The starting design was a 71-residue minibinder modelled against a phytanoyl-CoA dioxygenase family protein from Opitutaceae.

Target sequence: MITIGQPRLTCLEQATRYGYYVQRGLIAAEHLGRIRAAFARLQREVKPEWDKPFQTYYPNIIEFDDAFAELIDHPGILAGVLEVVGADAQLYSNEILVSKPNQGTMNWHRDKMSIGRHCPNLFLKLAIFLDHVAEDGGPTGVIPESHHDIYKGPEFYAHKIDFTAGPGDVLAFGAATLHRAGYHAPERPPRPVVFLTYVPWWMKQPDYYTGRDCSKLLQTASPLRRQLLGAQLRPEVSLDVHA

Starting binder: MRIVNGFKVEEKGDLLIIYVEVEEGDSSEEILSKLRQAADIAYDLSEQFDDIVMDVYEEDDEIIIYVKNKN

This is the structural model for those sequences.
Amino acid sequence: MITIGQPRLTCLEQATRYGYYVQRGLIAAEHLGRIRAAFARLQREVKPEWDKPFQTYYPNIIEFDDAFAELIDHPGILAGVLEVVGADAQLYSNEILVSKPNQGTMNWHRDKMSIGRHCPNLFLKLAIFLDHVAEDGGPTGVIPESHHDIYKGPEFYAHKIDFTAGPGDVLAFGAATLHRAGYHAPERPPRPVVFLTYVPWWMKQPDYYTGRDCSKLLQTASPLRRQLLGAQLRPEVSLDVHA
Amino acid sequence: MRIVNGFKVEEKGDLLIIYVEVEEGDSSEEILSKLRQAADIAYDLSEQFDDIVMDVYEEDDEIIIYVKNKN
């Protein structure tokens, strides 16, 4: 829980203390409009990897539209990534998950405990929200401070937060933070979230291994975007939000 | 098994394994610094590979970085 009346915490301070950080309204309305339009087009033109009753999944979306690609090197996103991951950060994965009505029984999980036990804030996943998400509209649930210990059992669940996002909000959490998709009532609309995951260069998988194709983006990519896409495995250029 | 810059290293065919020991009292920053050093060593030792996959997993008090040739 963020304490009212104290100096504003940095992204790293929030992640260290609470296991997640929040950037309210980070994505500008104009960019959100383009993302919504790109997602509508994605839904018409691309078969999802899966389309289950409670969830639809679209992996590897950054080459589909510039609106998605521009999130990769968004200055505000990268400011948090620089603080938490470091200057050698690269994009591990990118996708859209669409939440649909569910029974409220989605499992709590951690993303990468092989590193999270020792470096809990690495493997940094950003959830980027396009619209308002009601408490019963499939909010992302996180358990504050769950990144400190491997597992403390059900008593942590009493302290969960269901993140009622606003448009352009970013919720970020690392390898060790317990999270889940929240309850999604039958009357609430499907809710897309763009997920980007950032890691140090030595944890990024090769594109041929993940099925990611960045060939078009690389044709015109800045040095910064080339680093983030892993054009060279070990980067020669440090991350710089002003480059 | 050999020692490279203080890290234990094993080579098994197309597999290169570097062990990063987590010592009592190490902070996350100290462990991350060790991991970055070990990753650089792994990369340099595998530079002759055509294409590589690096991954990280944990056993007991050690973090293991391994490098596998794409083959």
């Amino acid at each position: 829980m963020i304490t009212i009346g104290q100096p504003r915490l940095t992204c790293l301070e929030q992640a260290t203390r609470y296991g997640y950080y929040v950037q309210r309204g980070l994505i500008a309305a104009e960019h959100l409009g383009r993302i919504r339009a790109a997602f509508a087009r994605l839904q018409r033109e691309v078969k999802p990897e899966w389309d289950k009753p409670f969830q639809t999944y679209y992996p590897n979306i950054i080459e589909f539209d510039d609106a998605f690609a521009e999130l990769i090197d968004h200055p505000g996103i990268l400011a948090g990534v620089l603080e938490v991951v470091g200057a050698d950060a690269q994009l591990y994965s990118n996708e859209i998950l669409v939440s649909k009505p569910n029974q409220g029984t989605m499992n709590w999980h951690r993303d990468k405990m092989s590193i999270g036990r020792h470096c809990p804030n690495l493997f940094l996943k950003l959830a980027i929200f396009l619209d308002h998400v009601a408490e019963d509209g499939g909010p992302t649930g996180v358990i504050p401070e769950s990144h400190h210990d491997i597992y403390k059992g059900p008593e942590f669940y009493a302290h969960k937060i269901d993140f009622t996002a606003g448009p352009g909000d970013v919720l970020a959490f690392g390898a060790a933070t317990l999270h889940r998709a929240g309850y999604h009532a039958p009357e609430r609309p499907p809710r897309p979230v763009v997920f980007l995951t950032y890691v140090p260069w030595w944890m990024k998988q090769p594109d041929y291994y993940t099925g990611r194709d960045c060939s078009k983006l690389l044709q015109t990519a800045s040095p910064l975007r080339r680093q983030l896409l892993g054009a060279q495995l070990r980067p020669e250029v440090s991350l710089d939000v002003h480059a | 098994m050999r020692i490279v810059n203080g890290f234990k290293v094993e080579e098994k065919g197309d597999l290169l394994i570097i062990y990063v020991e987590v010592e009592e009292g190490d902070s996350s920053e100290e462990i991350l610094s060790k991991l970055r050093q070990a990753a650089d060593i792994a990369y340099d030792l595998s530079e002759q590979f055509d294409d590589i996959v690096m991954d990280v997993y944990e056993e007991d008090d050690e973090i293991i970085i391994y490098v596998k040739n794409k083959n």

All structures and binding changes described here were computed, not measured. Positions up to 71 are the binder's, and higher numbers are the target's.

The binder met the target mainly through its first helix and fourth strand. Along the helix, L32, L35 and A39 packed on target W202, with A39 and Y43 against W201. R36 formed a salt bridge with target D88, while D40 and D44 paired with R234. Along the strand, M54 touched both tryptophans, D55 paired with target K112, and V56 and E58 lay beside S114. Several binder residues gathered around target H118. Each variant was built on the best design so far, called the baseline, and compared with it.

## Variant 1: L35E, Y43K, Y57D

In the helix, L35 had packed on target W202, and Y43 on W201, L233 and R234. In the strand, Y57 had only grazed S114. With all three mutated, predicted binding suffered badly, and the baseline stood.

The model found no reliable placement for the binder. Putting charges against a largely nonpolar patch probably cost its packing, though the mutations' effects could not be separated.

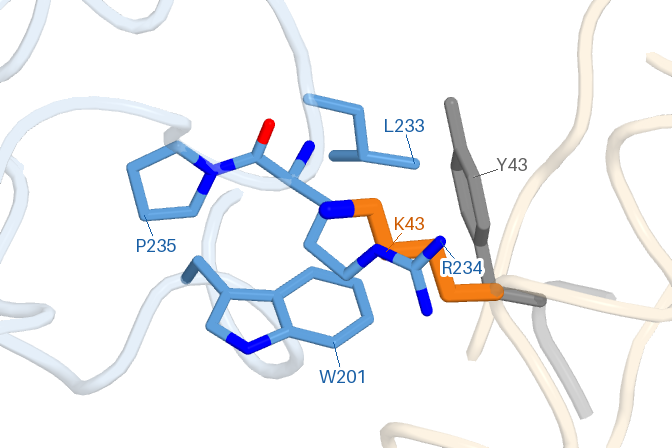
Y43K near target W201, L233 and R234, overlaid on the earlier pose, with the old side chain gray, the new one orange and target residues blue. These views use one predicted model apiece and draw its polar contacts as dashes; the description keeps to bonds found in a majority of the models.

## Variant 2: D26E, K70L

Both positions lay in loops, where D26 had no lasting target contact and K70 rested on Y208. With these mutations in place, the binder was expected to bind better, and both entered the baseline.

E26 remained uninvolved, while L70 packed on target Y209. Elsewhere, V56 gained packing on I115, and M54 lost a backbone hydrogen bond to Q205. Leucine plausibly suited the aromatic surface better than lysine, but it was not tested alone.

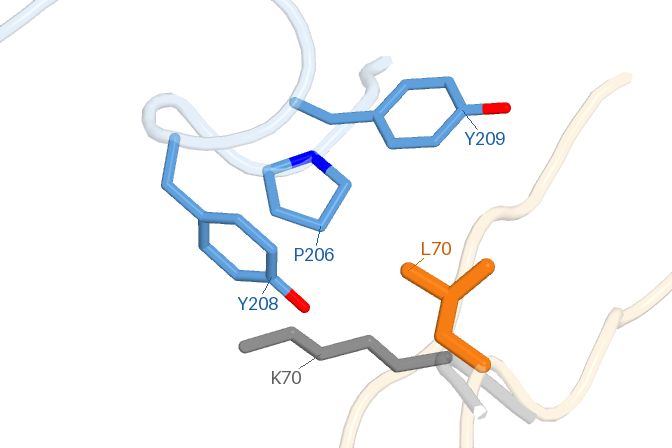
K70L beside target P206, Y208 and Y209.

## Variant 3: S28I, I31R, R36K

In the helix, S28 had hydrogen-bonded to the backbone of target H118, and I31 had packed on H118 and C119. R36 had bridged to D88, bonded to the V85 backbone and touched W202. The model indicated a much weaker interface, so the baseline stayed.

R31 bonded to the H118 backbone, but I28 could not, and K36 scarcely reached D88. L32 and L35 also left W202. Lysine, though positive, lacks arginine's broad hydrogen-bonding group and may have anchored the helix less well.

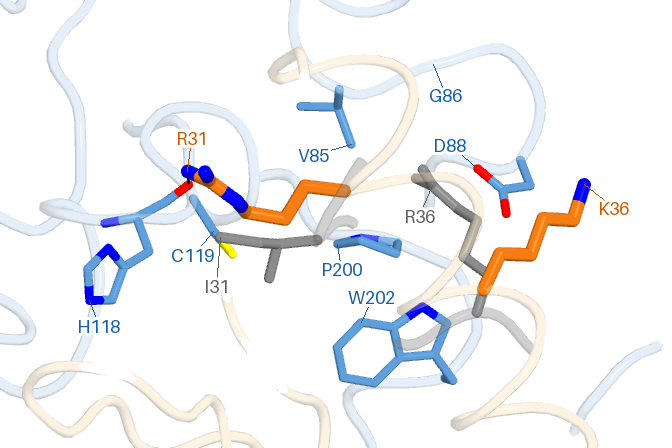
R36K and I31R with target V85, D88, H118, C119 and W202.

## Variant 4: D40M, Y57K, E58I

D40 had paired with target R234, and Y57 had brushed S114. E58 had bridged to R117, made backbone hydrogen bonds and packed on S114, R117 and H118. Predicted binding fell sharply, and the variant was set aside.

M40 packed on W201 and R234, I58 touched only S114 and I115, and K57 made no stable contact. Nonpolar packing apparently could not replace two acid–arginine pairs.

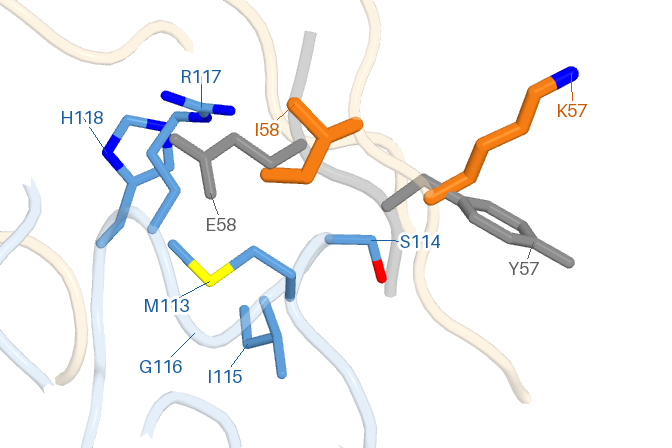
E58I and Y57K beside the target stretch from M113 to H118.

## Variant 5: A39V, D44Q

In the helix, A39 had sat against target W201 and W202, and D44 had paired with R234. The mutated binder was predicted to bind far worse and was not kept.

V39 still touched both tryptophans, but Q44 turned to V237 and L239, and D40 lost its R234 bridge too. New contacts from the binder's N-terminal region suggested a shifted pose, perhaps caused by valine's bulk, the missing charge or both.

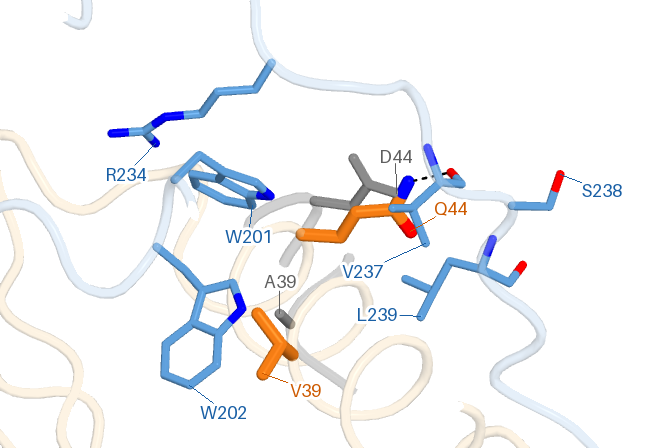
D44Q and A39V with target W201, W202, R234, V237 and L239.

## Variant 6: V22T, L35M, A39E

Loop residue V22 had packed on target H118, L35 on W202, and A39 on both tryptophans. According to the model, these mutations greatly weakened the interface, leaving the baseline unchanged.

No dependable pose emerged. A charged glutamate in alanine's small, nonpolar space was a likely cause, although the other mutations may have contributed.

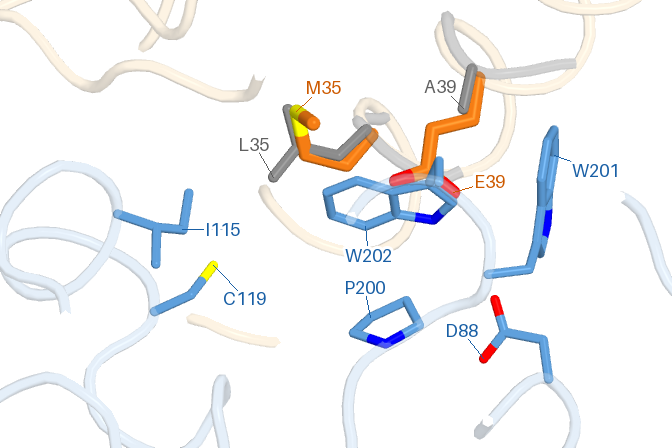
A39E and L35M near target W201 and W202, overlaid on the earlier pose.

## Variant 7: V53T, Y57E, I63V

These were strand positions: V53 had packed on target Q205 and P206, Y57 had grazed S114, and I63 had touched I115 and H118. Predicted binding improved, and all three mutations were carried forward.

T53 retained Q205, V63 retained H118, and E57 still only skimmed S114. These contacts did not explain the gain. Threonine and valine both suit strands, so a subtle adjustment of fit was possible.

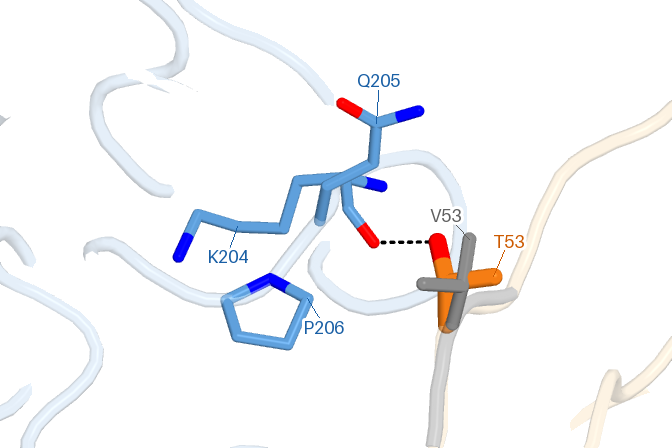
V53T beside target K204, Q205 and P206.

## Variant 8: V56I, E58I, E59V

Along the strand, V56 had bonded to target S114 and packed on I115, W202 and M203. E58 had bonded to the backbones of S114 and G116 through H118, and E59 had bonded to H118 through its own backbone. The variant was expected to bind much worse and was dropped.

I56 kept its packing, but I58 touched only S114, and V59 disengaged. As in variant 4, isoleucine lacked the carboxylate that probably secured this part of the target.

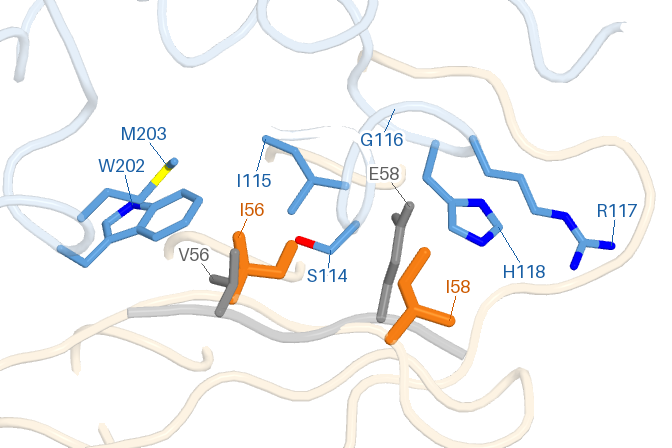
E58I and V56I with target S114 through H118, W202 and M203.

## Variant 9: S28Q, D55E

S28 in the helix had bonded to the target H118 backbone, and D55 in the strand had paired with K112. The computed interface was far weaker, and the baseline remained.

Q28 packed on C119 instead, while E55 lost the salt bridge and barely reached Q205. Both replacements were polar but longer, suggesting that reach mattered as well as chemistry.

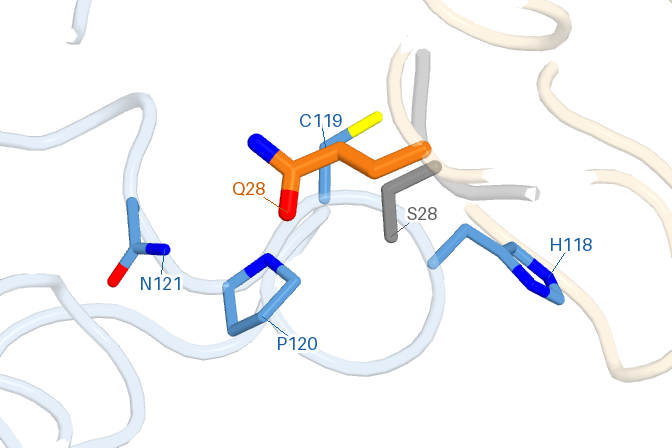
S28Q near target H118, C119, P120 and N121.

## Variant 10: E30S, D40S

In the helix, E30 had made no persistent target contact, whereas D40 had bridged to R234. Predicted binding suffered heavily, so neither mutation was kept.

S30 stayed clear of the target, and S40 offered only a backbone hydrogen bond to R234. L32 and R36 lost W202, hinting that the salt bridge had helped seat the helix.

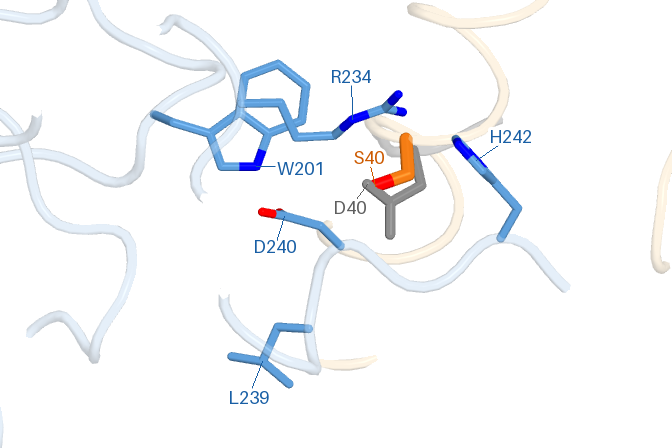
D40S with target W201, R234, L239, D240 and H242.

## Variant 11: D40S, F49W, E59K

D40 had paired with target R234, loop residue F49 had no regular contact, and E59 had a backbone bond to H118. With these mutations, the binder was expected to bind far worse and was discarded.

S40 hydrogen-bonded to R234, K59 kept the backbone bond, and W49 found no partner. L32 and R36 again left W202. A neutral hydrogen bond seemed a poor substitute for the charge pair.

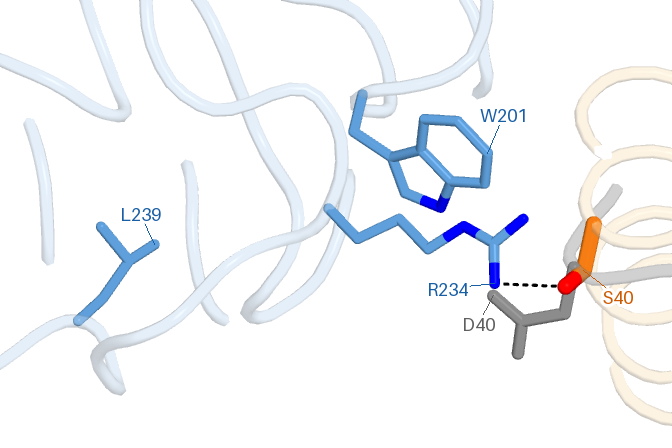
D40S beside target W201, R234 and L239.

## Variant 12: D40S, V67A

Here the R234 partner D40 was mutated along with V67, a fifth-strand residue without steady target contact. The model indicated a weaker interface, and the baseline held.

S40 only grazed target W201 and R234, and A67 remained uninvolved. E58 gained a bridge to R117 but lost its backbone bond to S114. The contacts did not clarify why this loss was milder than in variants 10 and 11.

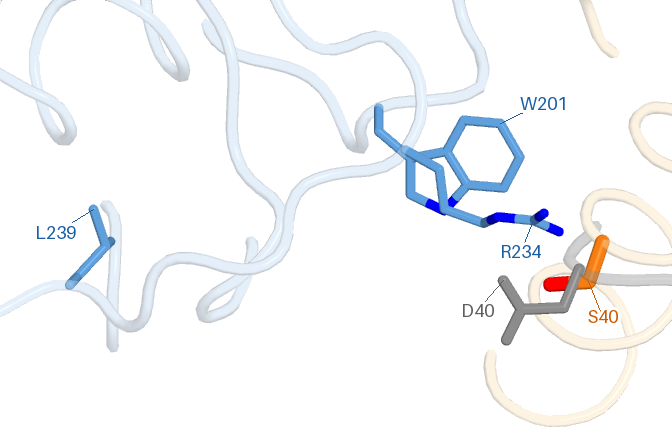
D40S near target W201, R234 and L239.

## Variant 13: L32Q, E59K

L32 in the helix had packed on target L122 and W202, and E59 had bonded to H118 through its backbone. Predicted binding declined, and the variant was not adopted.

Q32 kept L122 but exchanged W202 for C119. K59 preserved its bond, while M54 lost a backbone bond to K204. Either reduced tryptophan packing or a positive charge near target R117 could have been responsible.

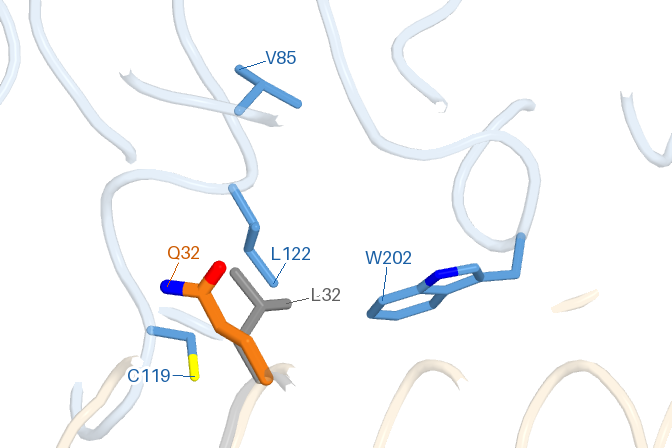
L32Q among target V85, C119, L122 and W202.

## Variant 14: L32Q, D60E

L32, which had touched target L122 and W202, was mutated with loop residue D60, which had brushed R117 and H118. The binder was expected to bind about equally well, and the baseline was retained.

Q32 again packed on C119 and L122, and E60 gained a backbone bond to H118. Glutamine was therefore either tolerated at position 32 or offset by D60E.

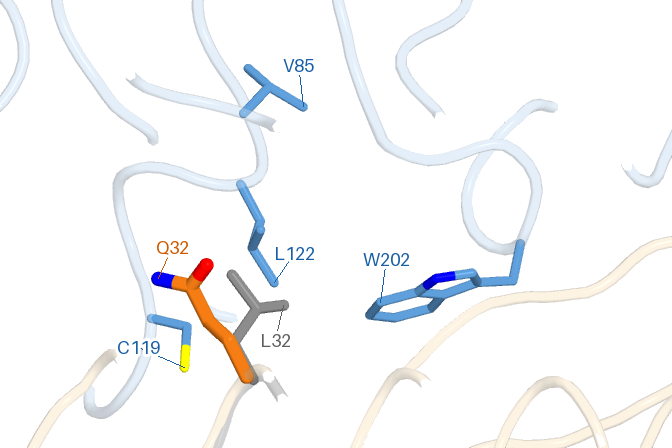
L32Q beside target V85, C119, L122 and W202.

## Variant 15: L32Q, D40S, E59K

These mutations combined the positions that had contacted target L122 and W202, R234, and H118, respectively. The modelled interface weakened greatly, and the baseline stayed.

Q32 touched C119 and L122, S40 hydrogen-bonded to R234, and K59 kept its backbone bond. Only D40S distinguished this design from variant 13, so the steeper decline pointed to the lost salt bridge.

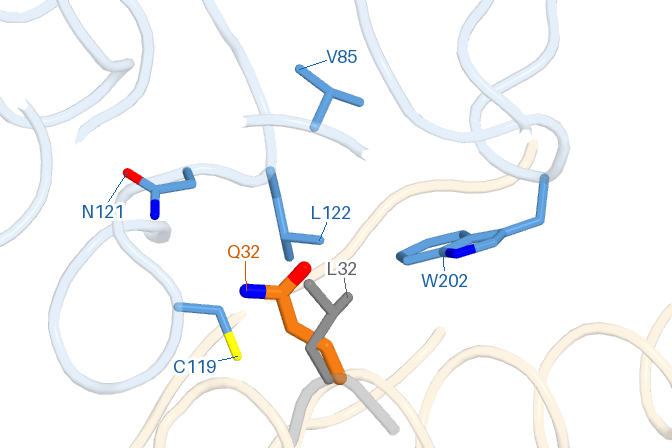
L32Q with target V85, C119, N121, L122 and W202.

## Variant 16: L32Q, D40S

L32 had packed on target L122 and W202, and D40 had paired with R234. Predicted binding suffered, and neither mutation was retained.

Q32 and S40 made the same contacts as in variant 15, yet the decline was smaller with E59 intact. This implicated E59K, probably through its reversed charge, since lysine had kept the backbone bond.

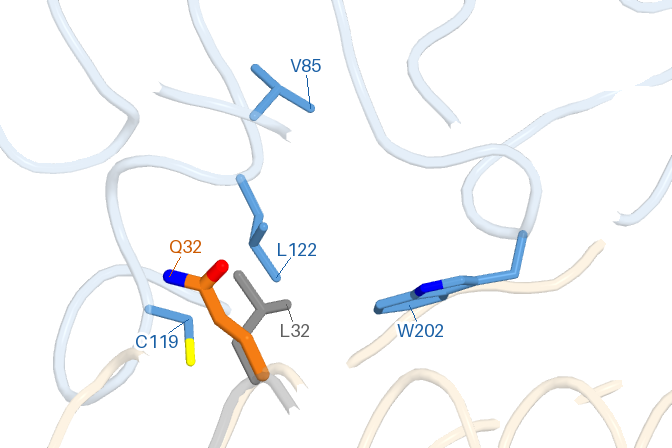
L32Q near target V85, C119, L122 and W202.

## What the target favors

The best design was variant 7, carrying D26E, V53T, Y57E, I63V and K70L. Its interface was confidently modelled, and it was predicted to bind far better than the start.

Final binder: MRIVNGFKVEEKGDLLIIYVEVEEGESSEEILSKLRQAADIAYDLSEQFDDITMDVEEEDDEVIIYVKNLN

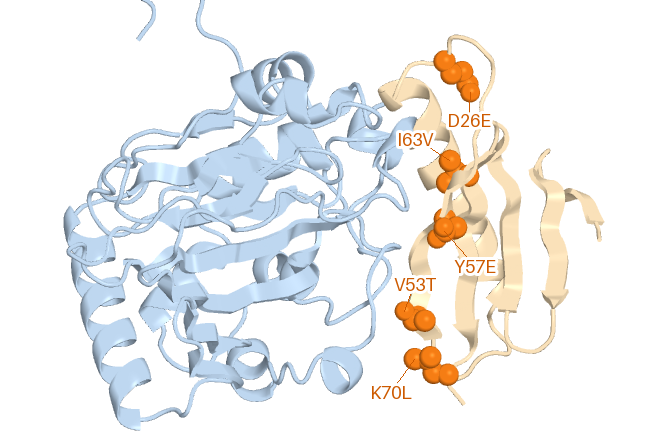
The final complex, with the target pale blue, the binder pale orange and the mutated side chains as orange spheres.

The predictions favored a nonpolar core against target W201 and W202, supplied by L35, a small A39, Y43, M54 and V56. Around it, they favored R36 facing D88, aspartates 40 and 44 facing R234, and D55 facing K112. Near target H118, the preferred residues were a short hydrogen-bonding S28, nonpolar V22, I31 and V63, and glutamates at 58 and 59. Gains came with peripheral mutations, including leucine at 70 against Y209, while position 32 appeared comparatively flexible.

Because mutations came in groups, most individual preferences remained inferences. The predictions argued against putting charge into the tryptophan patch, removing the acids at 40 or 58, reversing the charge at 59, and assuming that a like-charged side chain of different length would keep a salt bridge.